# A nanobody on the helical face of a Nitrosopumilus output domain

The surface this nanobody covers is mostly helical, a patch of aromatic and aliphatic side chains with lysines along its edge. It belongs to a Nitrosopumilus output domain-containing protein from Thermoprotei. Every structure and binding effect described here is computed, and none is measured.

Target sequence: MLEVTATDPCKEVLGKHEDVRLGVAKLLNSIAPWLFQVLNFHFKMKLGKDIVTLLINSPKEFYEALTKIYGELGAEMLIEVLDKKLRELKLVESPTQTLTYIIKYGEDREEICKLLLKIAEKT

Starting nanobody: QVQLQESGGGLVQAGGSLRLSCVASGRTDGILSMVWFRQAPGKERKFVAAIGEGKTEYAESVKGRFTISRDNAKNTVHLQMNSLKPEDTAVYYCHSLVPGGFRHYWGKGTQVTVSS

Numbering is sequential along each chain, with no antibody scheme applied. At the start, the binder's framework and CDR3 cover target Trp34 and Val38, and CDR3 reaches on to Ile69 and Tyr70. CDR1 meets target His42, while CDR2 lies over Phe41, Lys44 and Met45.

Each round makes a pair of binder edits to the baseline, the best design so far.

## The hydrophobic contacts of the loops

Round 1 makes G52Y and F102Y. Gly52 grazes target Met45, and Phe102 rests against target Ala32, Leu35 and Tyr70. Owing to these edits, the predicted complex weakens sharply. The binder can no longer be placed reliably. A hydroxyl may be unwelcome in Phe102's greasy surroundings, or a ring may not fit at 52.

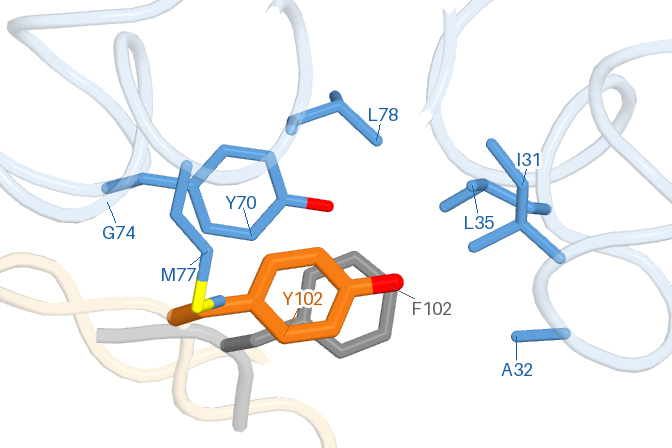
F102Y near target Ala32, Leu35 and Tyr70, with the old side chain gray, the new one orange and target residues blue. Here and below, any dashes link polar atoms that lie close in one sampled model; the description keeps to bonds found in a majority of the models.

Round 2 tries L97Y and G101N. Leu97 nestles among target Val38, His42 and Ile69, and Gly101 makes a main-chain hydrogen bond with target Tyr70. In the model, binding falls far below the baseline. No dependable pose emerges. Tyrosine may be too long for the leucine's niche, though its effect is not isolated.

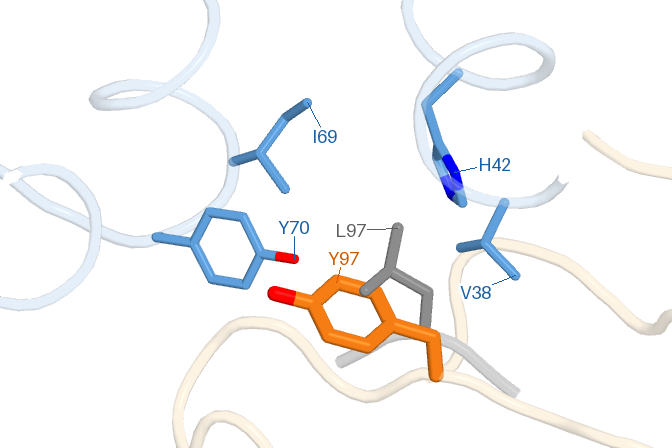
L97Y among target Val38, His42, Ile69 and Tyr70.

Round 3 pairs L32F with I51L. Leu32 leans on target His42, while Ile51 only brushes target Phe41. With these edits, the complex is predicted to form less readily. Its geometry is uncertain, so crowding by the ring at 32 is only a guess.

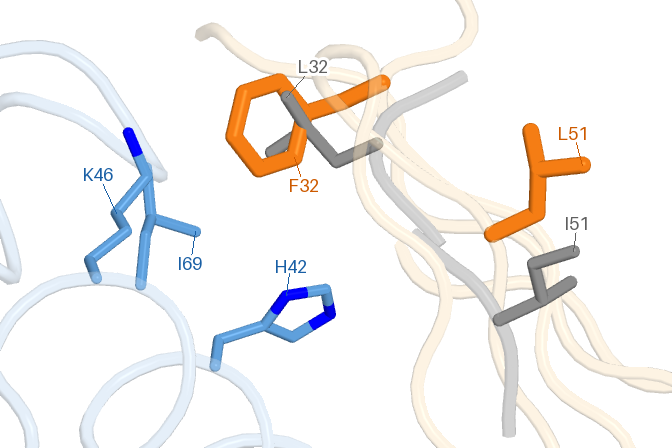
L32F and I51L, with target His42, Lys46 and Ile69.

Round 4 combines A50L with F102Y. Ala50 sits against target Phe41, and Phe102 against target Ala32, Leu35 and Tyr70. If these edits were made, binding would probably be badly compromised. The model finds no convincing placement. Sharing F102Y with round 1 casts suspicion on the hydroxyl, but leucine could also overfill the space beside Phe41.

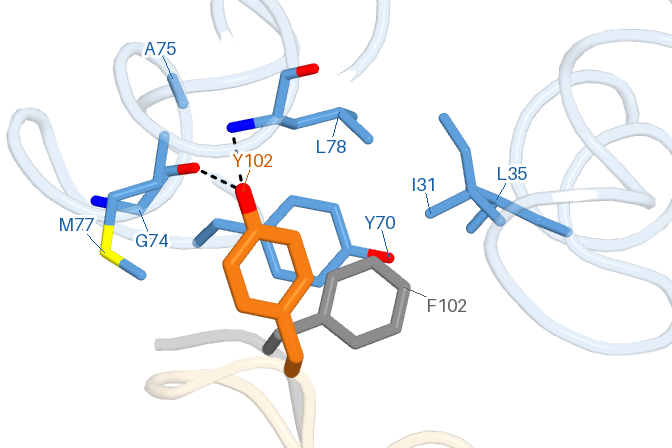
F102Y with target Ile31, Leu35, Tyr70 and Leu78.

## The CDR3 turn and its flanks

Round 5 makes G100N and G101Y, replacing glycines whose backbones hydrogen-bond to those of target Ile69 and Tyr70, respectively. The predicted change in binding is a decrease. The pose is unresolved. Glycine permits backbone angles that other residues find costly, and the turn may need that freedom in at least one position.

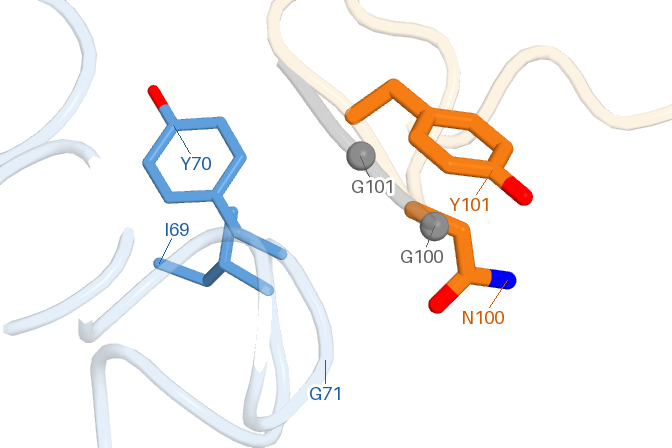
G100N and G101Y beside target Ile69, Tyr70 and Gly71.

Round 6 puts G100S and G101P into the same two glycines facing target Ile69 and Tyr70. Introduced together, they give a predicted affinity that is severely compromised. There is no trustworthy structure to inspect, and either glycine could be the sensitive one.

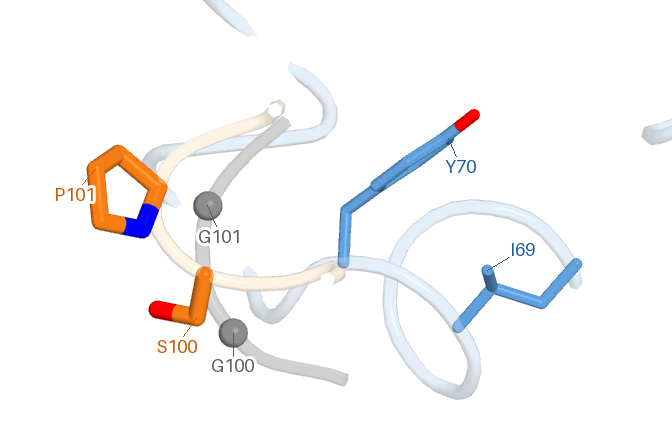
G100S and G101P beside target Ile69 and Tyr70.

Round 7 tries I51L, at the light contact with target Phe41, and G100L, at the backbone bond to target Ile69. The modelled complex weakens, and its arrangement is unclear. Gly101 is intact this time, which points toward Gly100, although I51L also appears in the unfavorable round 3.

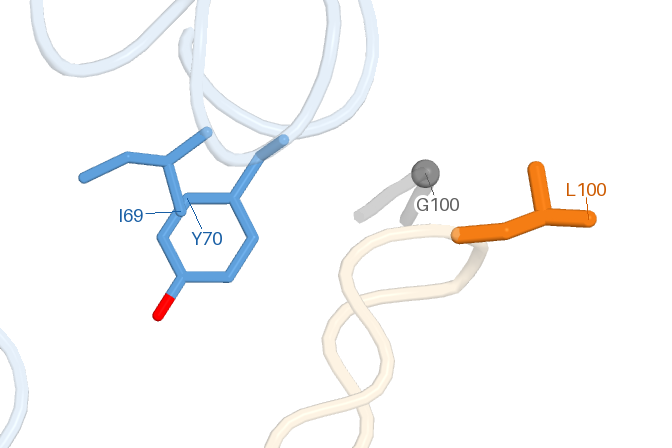
G100L next to target Ile69 and Tyr70.

Round 8 joins L97Y to P99V. Leu97 contacts target Val38, His42 and Ile69, whereas Pro99 just skims Ile69. Computed binding moves steeply downward, with no reliable docking. As in round 2, a tyrosine crowded into position 97 is a plausible cause.

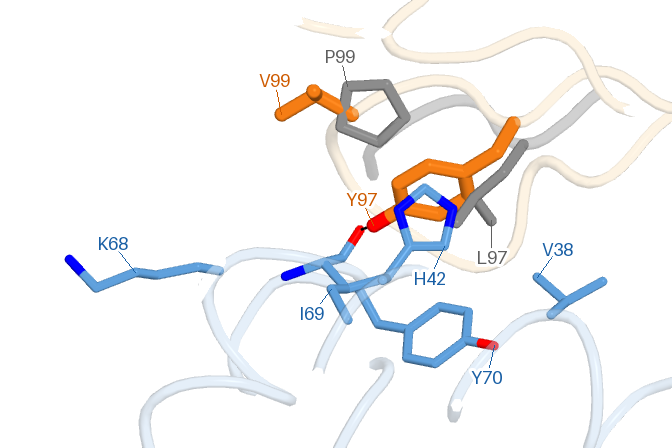
L97Y and P99V with target Val38, His42, Lys68 and Ile69.

Round 9 makes L32M and F102L. Leu32 lies against target His42, and Phe102 against target Ala32, Leu35 and Tyr70. The complex is expected to form far less readily, and the model cannot settle on a pose. Both replacements are hydrophobic, so shape probably matters at one or both sites. The starting design remains the baseline.

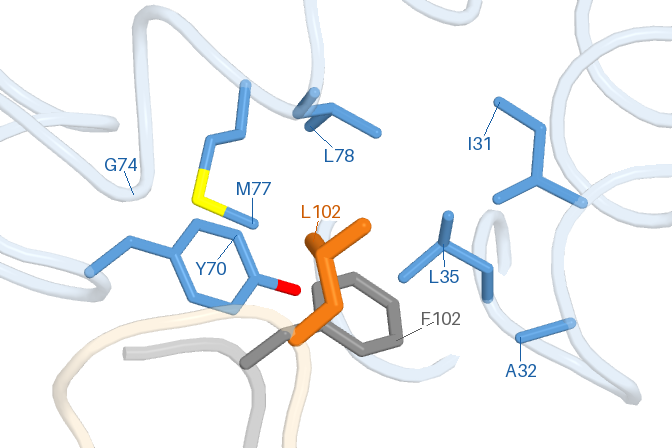
F102L near target Ala32, Leu35 and Tyr70.

## CDR2 and the rim of the patch

Round 10 tries T56L and P99D. Thr56 has no consistent target contact, and Pro99 skims target Ile69. With these substitutions, binding would probably improve, and both enter the baseline. Leu56 brushes target Phe41, and Asp99 brushes target Lys68 and Ile69.

Elsewhere, binder Phe47 gains contact with target Gln37, and binder His104 with target Trp34. Binder Arg45 leaves Trp34, Phe102 leaves target Ala32, and Lys55 loses its hydrogen bond to target Met45. The new side chains touch so lightly that the benefit may lie in this resettling.

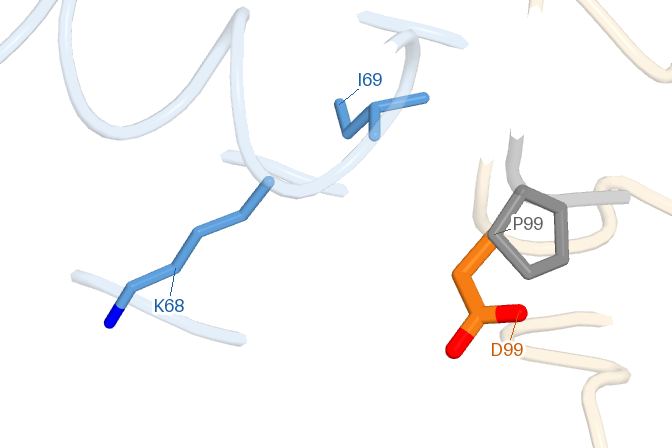
P99D beside target Lys68 and Ile69.

Round 11 makes G52N and G100M. Gly52 grazes target Phe41 and Met45, and Gly100 bonds to the backbone of target Ile69. The prediction is a large decrease in binding, without a credible pose. Either glycine may lack room for a side chain, consistent with earlier rounds at both positions.

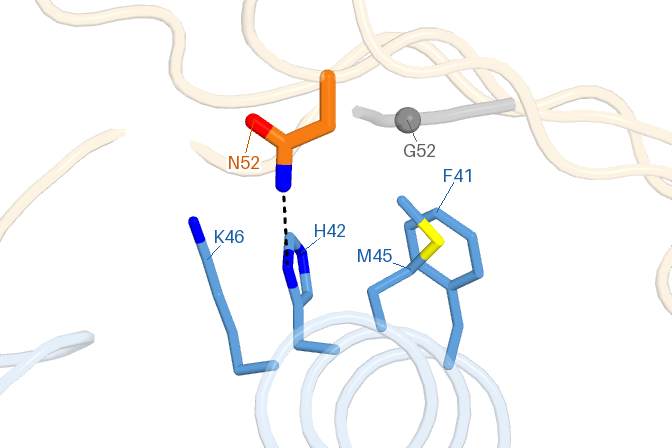
G52N near target Phe41, His42, Met45 and Lys46.

Round 12 pairs E57S with F102M. Glu57 lies on target Phe41 and forms a salt bridge with target Lys44, while Phe102 rests on target Tyr70. Together the edits leave predicted affinity greatly reduced, and the placement is uncertain. Serine cannot keep the salt bridge and methionine has no flat ring to offer, so either could be responsible.

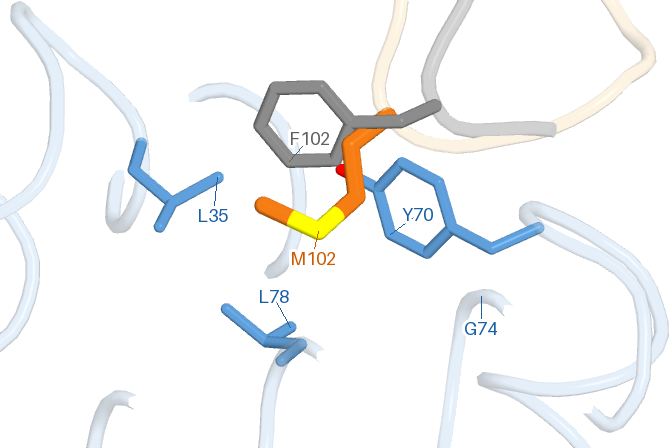
F102M with target Leu35, Tyr70, Gly74 and Leu78.

Round 13 makes D29E and G101P. Asp29 has no lasting target contact, and Gly101 has its backbone bond to target Tyr70. The predicted complex strengthens, and both edits are carried forward. Glu29 still has no steady partner, while Pro101 lightly meets target Tyr70 and Gly74, without the bond. Binder Ser33 gains a hydrogen bond to target His42, and Phe102 regains target Leu35.

Proline may steady the turn. Since it is tolerated here, G100S becomes the likelier problem in round 6.

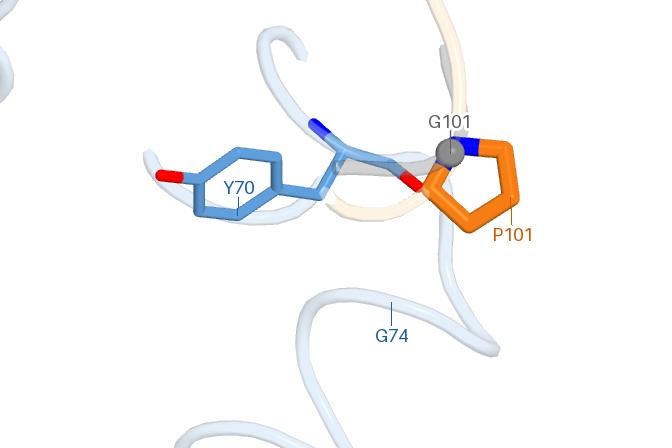
G101P beside target Tyr70 and Gly74.

## CDR1 and the loops on either side

Round 14 tries L32Q and S33Q. Leu32 leans on target His42, and Ser33 touches target Phe41 and His42, hydrogen-bonding to the latter. According to the model, binding moves downward. Gln32 has no stable contact, and Gln33 only grazes those two rings.

The binder shifts, its Glu44 picking up target Arg21 and Gln37 while its Phe37, Phe47 and Lys55 lose contacts. Long polar side chains seem a poor substitute for the original close fit.

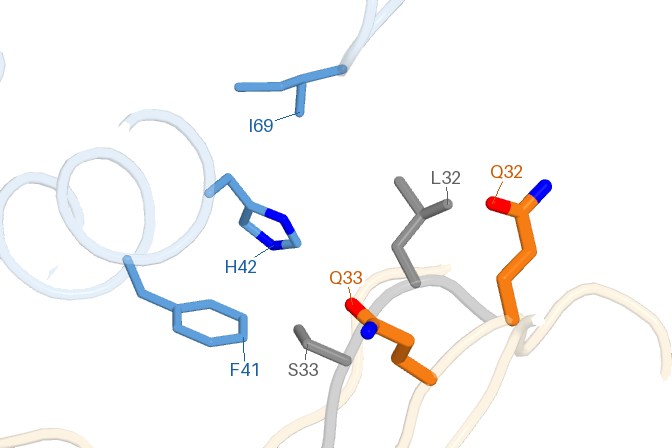
S33Q and L32Q with target Phe41, His42 and Ile69.

Round 15 makes L56M and P101Y. Leu56 brushes target Phe41, and Pro101 brushes target Tyr70 and Gly74. The complex is predicted to form more readily, so this becomes the baseline. Met56 remains a light contact, but Tyr101 lies against target Leu73 and Gly74, and that added surface may help.

Binder Leu32 reaches target Ile69, Glu53 meets target Lys46, and Gly100 shows its backbone bond to Ile69. Ser33's hydrogen bond and Phe102's contact with target Leu35 disappear. Tyrosine's acceptance here again implicates position 100 in round 5.

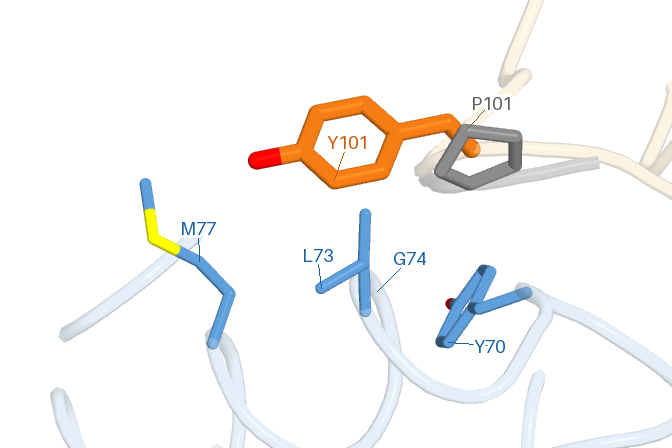
P101Y with target Tyr70, Leu73, Gly74 and Met77.

Round 16 combines L32Y and G52L. Leu32 touches target His42 and Ile69, and Gly52 grazes target Phe41 and Met45. These changes would probably impair binding severely. Tyr32 keeps His42 and hydrogen-bonds to target Lys46, and Leu52 presses on Met45.

However, the binder shifts, separating its Ser33, Phe37 and Phe47 from target Phe41, Trp34 and Gln37, respectively. The extra bulk appears to buy local contacts at the expense of the overall fit.

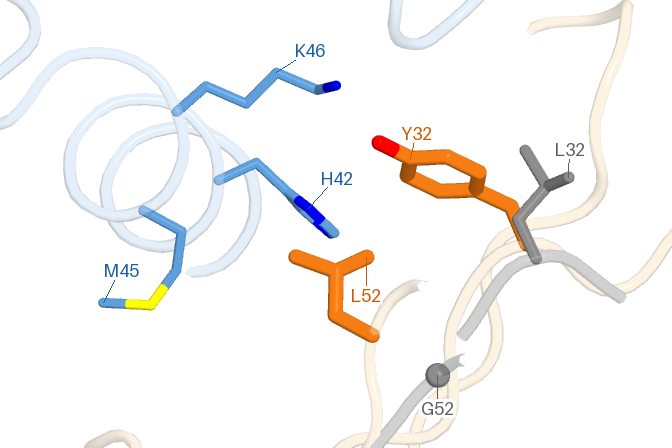
L32Y and G52L near target His42, Met45 and Lys46, with the old binder laid onto the new pose.

Round 17 makes K55R and Y101G. Lys55 lies along target Met45, and Tyr101 against target Leu73 and Gly74. Computed binding shows a large decrease, and no pose is well supported. Glycine gives up the ring's contacts and may loosen the turn. The starting design does dock with Gly101, however, so Arg55 may share the blame.

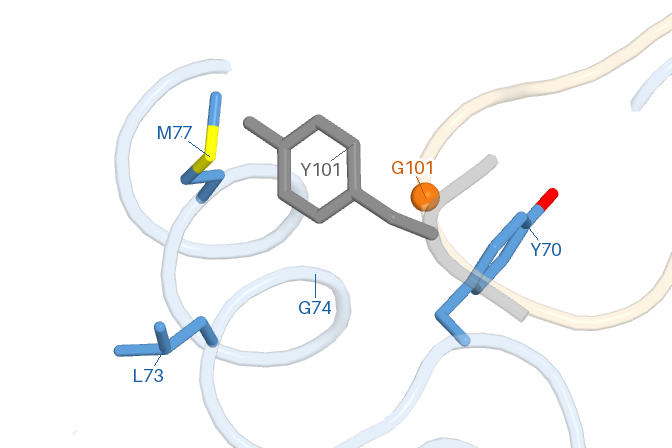
Y101G near target Tyr70, Leu73, Gly74 and Met77.

Round 18 tries S33D and L97F. Ser33 sits against target Phe41, and Leu97 among target Val38, His42 and Ile69. In the binder, this pair gives a much poorer predicted affinity, with no secure placement. A ring at 97 may again be too bulky, and burying a carboxylate beside Phe41 could also be costly.

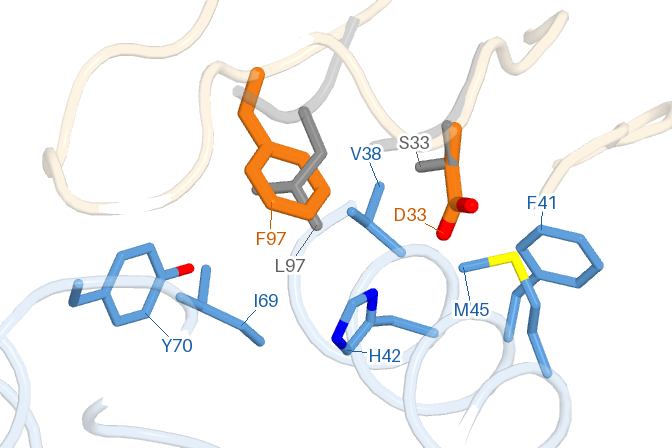
L97F and S33D near target Val38, Phe41, His42 and Ile69, with the variant laid onto the earlier design's pose.

Round 19 makes D99R and Y101P. Asp99 brushes target Lys68 and Ile69, and Tyr101 lies against target Leu73 and Gly74. The modelled complex strengthens, and both edits are kept. Arg99 touches the same residues just as lightly, Pro101 skims target Tyr70 and Gly74, and binder Phe102 gains target Trp34 and Leu35.

Phe102 also gains Leu35 when proline arrives in round 13, so proline may help seat it. The contacts do not explain any benefit from reversing the charge at 99.

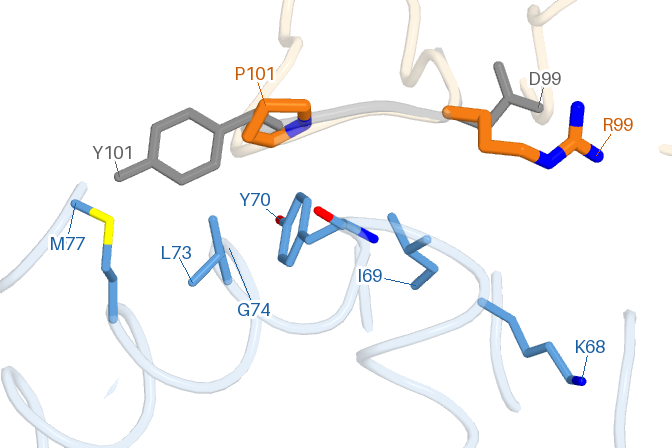
Y101P and D99R with target Lys68, Ile69, Tyr70 and Gly74.

## The whole interface

The round 19 design is the best overall. It differs from the start by D29E, T56M, P99R and G101P, is predicted to bind far better, and has a confidently modelled interface.

Final nanobody: QVQLQESGGGLVQAGGSLRLSCVASGRTEGILSMVWFRQAPGKERKFVAAIGEGKMEYAESVKGRFTISRDNAKNTVHLQMNSLKPEDTAVYYCHSLVRGPFRHYWGKGTQVTVSS

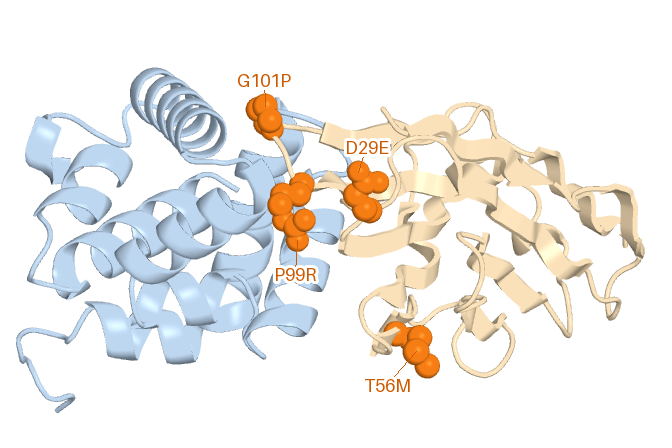
The final complex, with the target pale blue, the binder pale orange and side chains that differ from the start as orange spheres.

## What this target wants

The predictions favor a largely aromatic cover for target Trp34, Leu35, Val38 and Tyr70, supplied by binder Phe37, His95, Phe102, His104 and Trp106. His104 also hydrogen-bonds to Tyr70. Leucines at binder positions 32 and 97 suit target His42 and Ile69, while small residues at 33 and 50 sit against target Phe41. At the rim, binder Glu53 and Glu57 pair with target Lys46 and Lys44, and Lys55 bonds to the backbone of target Met45.

In CDR3, the models favor glycine at 100, bonded to the backbone of target Ile69, followed by proline, with tyrosine also accommodated at 101. The room for change is at the periphery, at binder positions 29, 56, 99 and 101.

The predictions argue against rings at 32 or 97, side chains at 52 or 100, larger polar residues at 33, and replacing Phe102. Because every edit comes with a partner, each of these preferences remains an inference.